Minibinder design against a nucleotide kinase from Bdelloidea

The target is a nucleotide kinase from Bdelloidea: MVDIIFIGGSPGSGKTSVCNLINQDKSWVLIDFGWLREFHLNREWSNTSDEEEHMSFENLIFILKNYHRYGYKNVLVNDLSDERLSQLSNYLSSDEFKYLIITLTVGNDDILKQRVLEPTRDSGFRNFERAIEVNRNIRQRELVRNEVQLDNTRMTVKETAEKVLEILEEFQKKL

The starting minibinder is: MTARERIEEYVRKALKSMREQFGEEAEEQLREAIRAVIERSIEAGLSDEQIEAKVIFFVRKTFREYKEF

Modelled complex:
């Protein structure tokens, strides 16, 4: 059993859809970092700041530690930036927390572009050139501690969710 | 003020801010994306208040992604 599972990836990589599908089947805690910020943004689109994001991240860490104290396992976390995922080892001691990062990547720029442009996304972000750049940076960088990258270029959301669960099972066998 | 009037005012301010922060292309893309969200919500039978909530969430997530990337 792991304590926490983080799902990462660029815009259009499928993070939210995969997390929602897993949550339909599993009775795990699902935390979307963006939702934690909703409580204090009070309907304002432009009142976010580096200080607000930092406070929200501290709140997330506190919440994760509290779930751990109460014995929760497989806590699923979505919507953290790639930079925040790279920083997790500074906040979650490996002696105390066992966590896995699964970062979704797309190996074909045209497929990623099509996904970013889908009108049913829960975001209006349509800058596929930036999404392509972010996805390439993730694919080219060194792996973050406890990270597995999952290329879902030719996979449905369902297939991706199934593979996430397989990766988790394999990681748990190595604990 | 009605939910429709609040939505219109919110969208006007959001689009102005998107243009100022991220440029004319980002503004136009957000304008079209908001229209699509509202159209789908009306077709799905959502109330004006439900549409307001959905537009606010959609816009805030959009700004967070533009700021992050």
């Amino acid at each position: 059993m792991v304590d926490i599972i983080f799902i990462g990836g660029s815009p259009g990589s499928g993070k939210t859809s995969v997390c929602n599908l897993i949550n339909q089947d599993k009775s795990w805690v699902l935390i979307d970092f963006g939702w934690l910020r909703e409580f204090h943004l009070n309907r304002e689109w432009s009142n976010t700041s580096d200080e607000e994001e930092h406070m929200s991240f501290e709140n997330l860490i506190f919440i994760l530690k509290n779930y751990h104290r109460y014995g929760y396992k497989n806590v699923l976390v979505n919507d953290l930036s790639d930079e925040r995922l790279s920083q997790l080892s500074n906040y979650l001691s490996s002696d105390e927390f066992k966590y896995l990062i699964i970062t979704l990547t797309v190996g074909n720029d045209d497929i990623l572009k099509q996904r970013v442009l889908e009108p049913t996304r829960d975001s209006g972000f349509r800058n596929f050139e930036r999404a392509i750049e972010v996805n390439r940076n993730i694919r080219q960088r060194e792996l973050v501690r406890n990270e597995v990258q999952l290329d879902n270029t030719r996979m449905t959301v369902k297939e991706t969710a199934e593979k996430v669960l397989e990766i988790l099972e394999e990681f748990q066998k190595k604990l | 003020m009605t939910a429709r009037e609040r939505i219109e005012e919110y969208v006007r301010k959001a689009l102005k801010s998107m243009r100022e922060q991220f440029g004319e292309e980002a503004e136009e893309q957000l304008r079209e994306a908001i229209r699509a969200v509202i159209e789908r919500s009306i077709e799905a039978g959502l109330s004006d208040e439900q549409i307001e909530a959905k537009v606010i969430f959609f816009v805030r997530k959009t700004f967070r992604e533009y700021k992050e990337f």

All structures and binding outcomes here are computed predictions, not measurements.

The first candidate carries E52A, F58W, R60T and K61R, and its predicted affinity stands far below that of the starting design. Binder Glu52 and Arg60 originally form salt bridges with target Arg43 and Glu38, while binder Phe58 and Lys61 lie against target Asp122 and Ser123. Lost charge pairs and added bulk may both contribute, but no reliable complex emerges to show this. The start remains the working design.

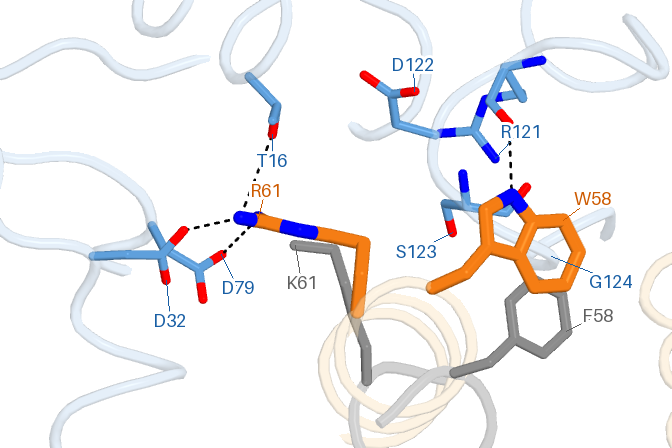
K61R and F58W near target Asp122, Ser123 and Gly124, with old side chains gray, new ones orange and target residues blue. Throughout, dashed lines are the polar contacts of just the one model drawn; the text follows the consensus of the predictions, so the two can differ.

The A14Y, I56Q, R60L and T62N variant's predicted affinity drops sharply, and it cannot be placed with confidence. Leucine cannot reproduce binder Arg60's salt bridge. The other replacements alter binder Ala14 against target Trp45, binder Ile56 against target Arg43, and binder Thr62, which hydrogen-bonds to the backbone of target Gly124.

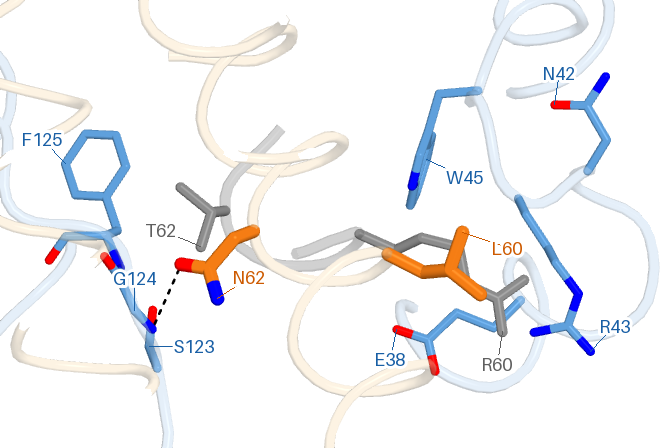
R60L and T62N near target Glu38, Arg43, Trp45 and Gly124.

For I56Y, R60D, T62P and Y66L, the computed call is far worse, again with an uncertain binding mode. Binder Asp60 would bring a negative charge toward target Glu38, proline probably distorts the binder's third helix, and binder Leu66 lacks the ring that meets target Phe125. Any of these could explain the loss.

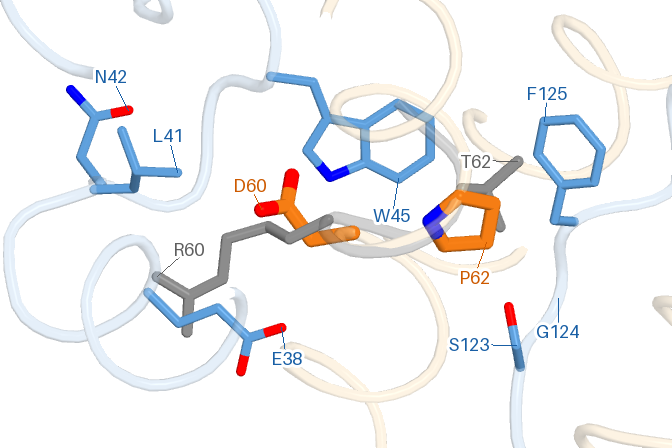
R60D and T62P near target Glu38, Trp45, Gly124 and Phe125.

With T62F and F69R, the binder is expected to bind much less avidly. Binder Phe62 still touches target Gly124 but has no hydroxyl to bond with its backbone. At the binder's C-terminus, Arg69 only grazes target Asn127 and Arg130, whereas phenylalanine nestles among target Pro11, Phe125 and Val134. The binder shifts, and the working design is unchanged.

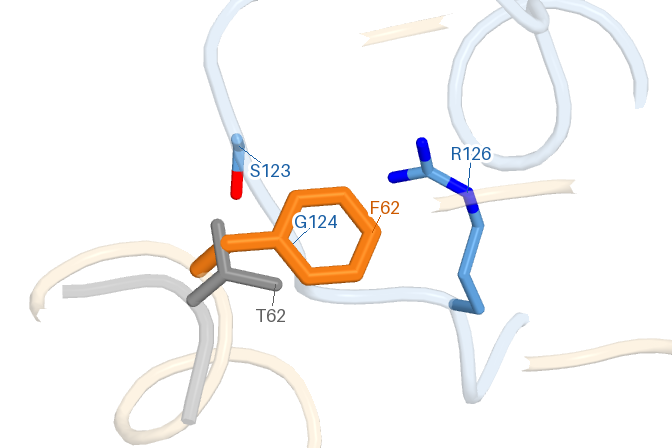
T62F beside target Ser123, Gly124 and Arg126, with the old binder overlaid on the new pose.

The E65D and E68L variant seems, as modelled, to bind about as strongly as the working design. The shorter binder Asp65 keeps a salt bridge to target Arg121 and a hydrogen bond to target Ser123, although it nears the like-charged target Asp79. Binder Leu68 rests on target Ser81, as glutamate does. These preserved contacts may explain the tie, and neither replacement is kept.

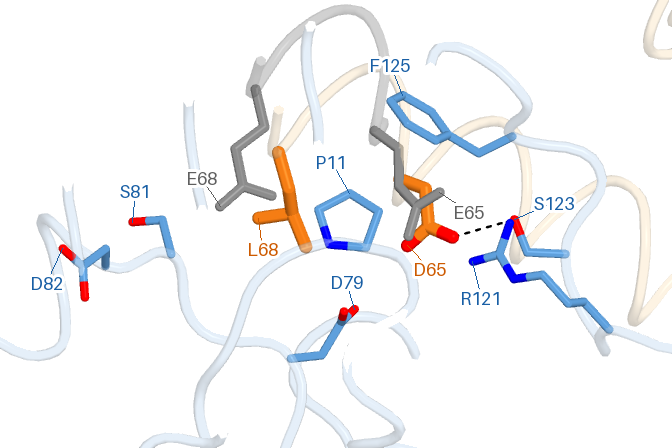
E65D and E68L near target Asp79, Ser81, Arg121 and Ser123.

The predicted effect of K13R and E68M on target engagement is an improvement. On the first helix, binder Arg13 stays against target Trp45 and adds a salt bridge to target Glu44. Binder Met68 contacts target Asp79 as well as Ser81, and an uncharged chain plausibly suits that acidic neighbor better than glutamate. Both replacements enter the working design, though their contributions cannot be separated.

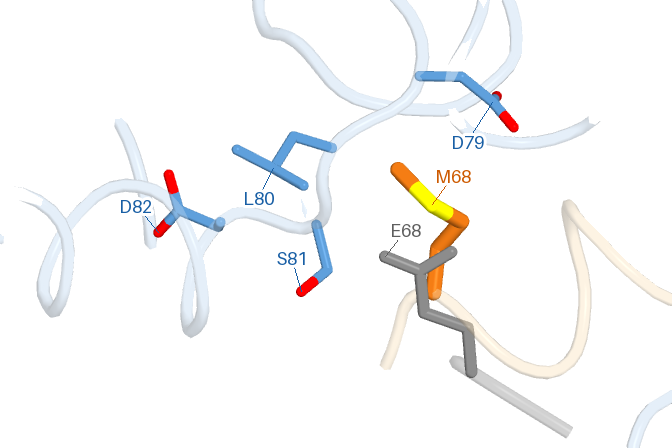
E68M beside target Asp79, Leu80 and Ser81.

Predicted affinity after F63L and F69M stands below that of the working design. Binder residue 63, on the third helix, moves from target Trp45 to Thr48. Binder residue 69 leaves target Pro11 and Val134 for Phe125 and Arg130. Giving up two aromatic rings may loosen nonpolar packing, and the candidate is dropped.

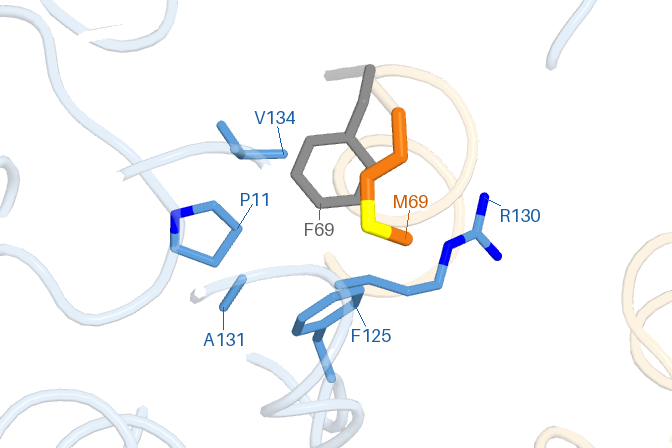
F69M among target Pro11, Phe125, Arg130 and Val134.

The I42R, E65D, K67R and F69Y variant's computed affinity increases. Binder Tyr69 lays its ring against target Ser10, Pro11 and Phe125 and gains a hydrogen bond to target Lys15, a plausible source of improvement. Binder Arg67 reaches target Trp45 and hydrogen-bonds to target Thr48. Binder Asp65 keeps its bond to target Ser123 but loses the salt bridge to target Arg121, and binder Arg42 makes no lasting contact. All four replacements are carried forward.

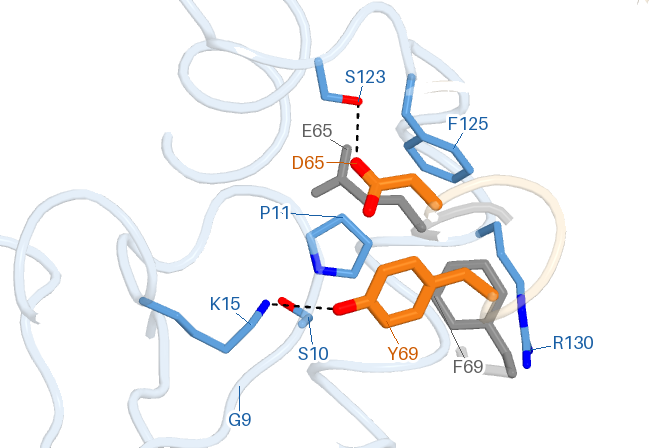
F69Y and E65D near target Pro11, Lys15, Ser123 and Phe125.

For R40Q and F63Y, the predicted call is worse. Binder Arg40, on the second helix, hydrogen-bonds to the backbone of target Pro119, a link the shorter glutamine does not make. Binder Tyr63 stays on target Trp45 but loses contact with target Glu44. Either change could be responsible, and neither is kept.

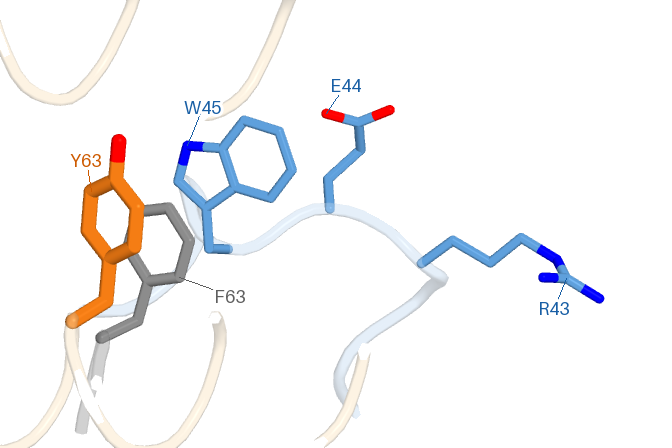
F63Y beside target Arg43, Glu44 and Trp45.

With A33Q and F63L, the modelled binder may well bind just as before. Binder Gln33 gains a hydrogen bond to the backbone of target Gly124, which alanine only brushes, perhaps offsetting the loss of binder Arg40's bond to target Pro119. Binder Leu63 holds onto target Trp45 this time, suggesting that a ring is dispensable at this position. The working design stays as it is.

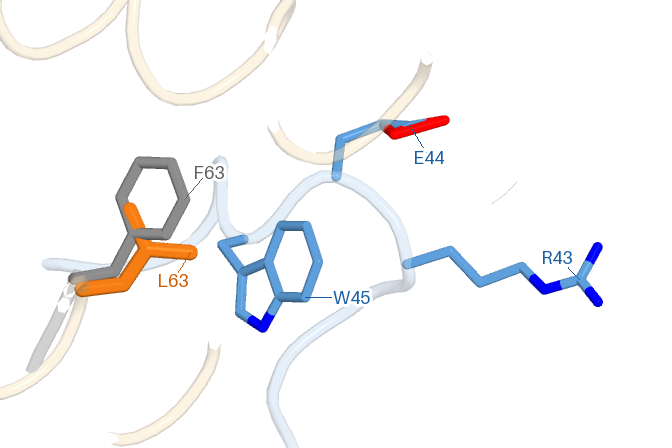
F63L beside target Arg43, Glu44 and Trp45.

The E25R and A36G variant seems, by prediction, to bind more strongly than the working design. On the second helix, binder Glu25 has no stable partner, whereas arginine forms a salt bridge with target Glu129. Binder residue 36 makes no persistent contact before or after, so the charge reversal is the likelier cause, though it is not tested alone. Both replacements are adopted.

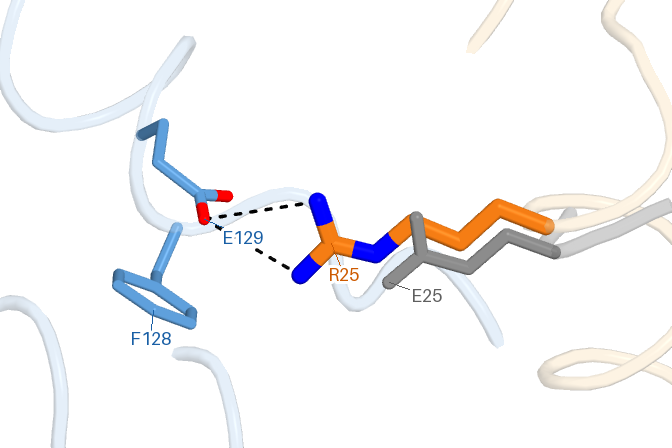
E25R beside target Phe128 and Glu129.

The computed effect of Q29A and Y69R on target engagement is a large reduction. Binder Ala29 still touches target Arg126. Binder Arg69, however, abandons tyrosine's site among target Gly9, Pro11, Lys15 and Phe125 and pairs with target Glu53 and Glu83. Those salt bridges apparently cannot compensate for the lost ring packing and hydrogen bonds.

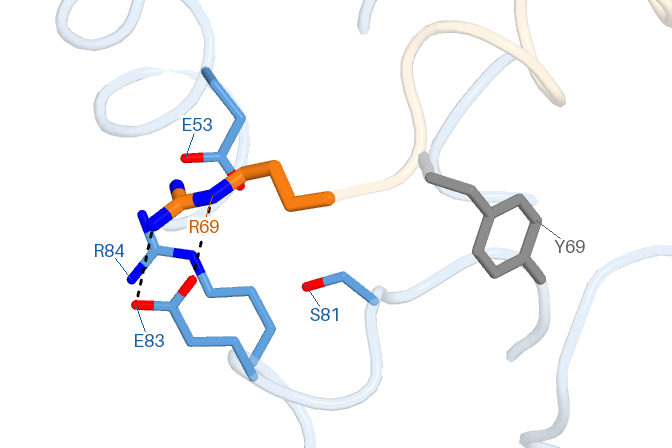
Y69R near target Glu53, Glu83 and Arg84, with the old binder overlaid on the new pose.

Predicted affinity after S17T, R40E, T62F and Y69R stands far below that of the working design. The four original binder residues hydrogen-bond to the target backbone at Glu44, Pro119, Gly124 and Gly9, respectively. Disturbing them together probably removes too much support, although the complex is too uncertain to reveal new contacts.

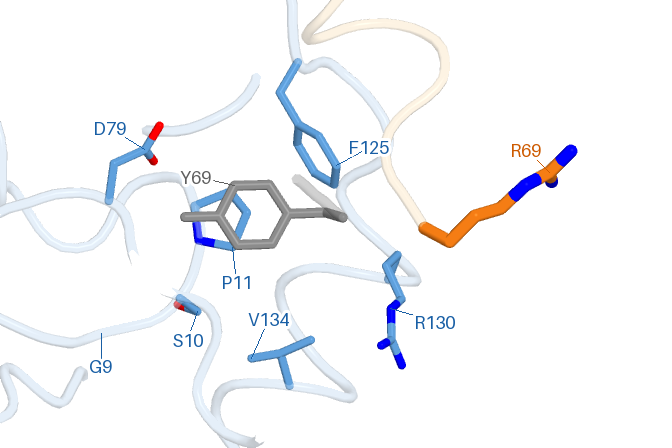
Y69R with target Gly9, Pro11, Phe125 and Val134.

The A14M, K61Q, F63K and R67D variant's predicted affinity decreases. Binder residues 14 and 63 both leave target Trp45 for Glu44, and binder Gln61 lacks lysine's contact with target Asp122. Binder Asp67 pairs with target Arg37 instead of Glu38. Although it also touches target Trp45, poorer nonpolar cover of that ring may contribute to the loss.

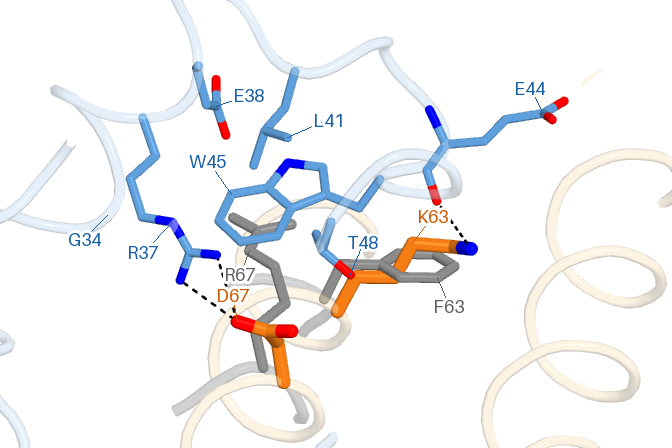
R67D and F63K near target Arg37, Glu38, Glu44 and Trp45.

For R13K, S17A, M68L and Y69F, the computed call is worse. Binder Phe69 preserves the ring packing but loses the hydrogen bonds to target Gly9 and Lys15. Binder Lys13 and Ala17 lack the bonds to the backbone of target Arg43 and Glu44, while binder Leu68 trades target Leu80 for Ser81. The lost polar links probably matter collectively, and the candidate is set aside.

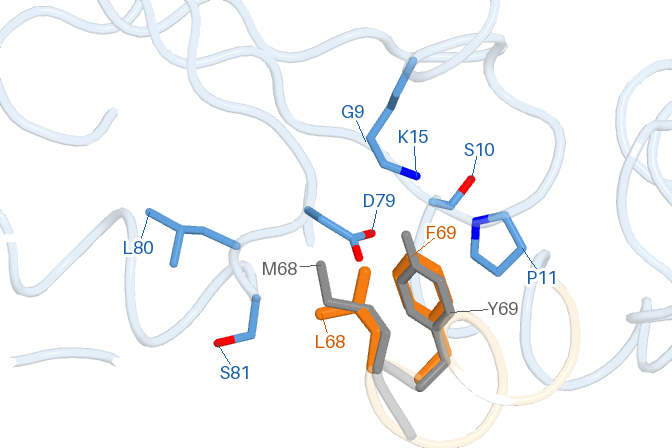
Y69F and M68L near target Gly9, Lys15, Asp79 and Leu80.

The best design carries K13R, E25R, A36G, I42R, E65D, K67R, E68M and F69Y. It is predicted to bind far better than the start, through a confidently modelled interface.

Its sequence is: MTARERIEEYVRRALKSMREQFGERAEEQLREAIRGVIERSREAGLSDEQIEAKVIFFVRKTFRDYRMY

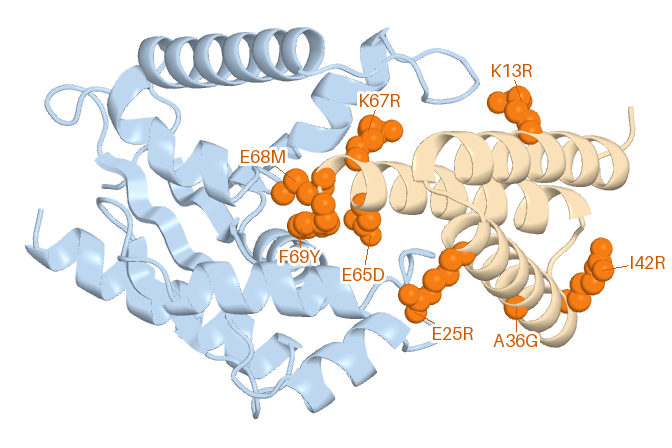
The final complex, with the target pale blue, the binder pale orange and side chains that differ from the start as orange spheres.

The predictions favor an interface carried mainly by the binder's third helix and terminal Tyr69, whose ring meets target Pro11, Phe125 and Val134 while its hydroxyl reaches target Gly9 and Lys15. Along target residues 122 to 125, they favor aromatic binder residues at 58 and 66, lysine at 61, a small hydrogen-bonding threonine at 62 and either acidic residue at 65. Target Trp45 appears to want nonpolar cover from binder positions 10, 14, 59 and 63, and uncharged methionine suits binder position 68.

Arginine is favored at binder positions 60, 64 and 67 around target Glu38, at 25 opposite target Glu129, and at 13 and 40 for bonds to the target backbone. Because every candidate combines replacements, each preference is an inference. On that basis, the predictions argue against removing binder Arg60, exchanging binder Thr62 for phenylalanine, asparagine or proline, and putting a nonaromatic residue, especially arginine, at binder position 69.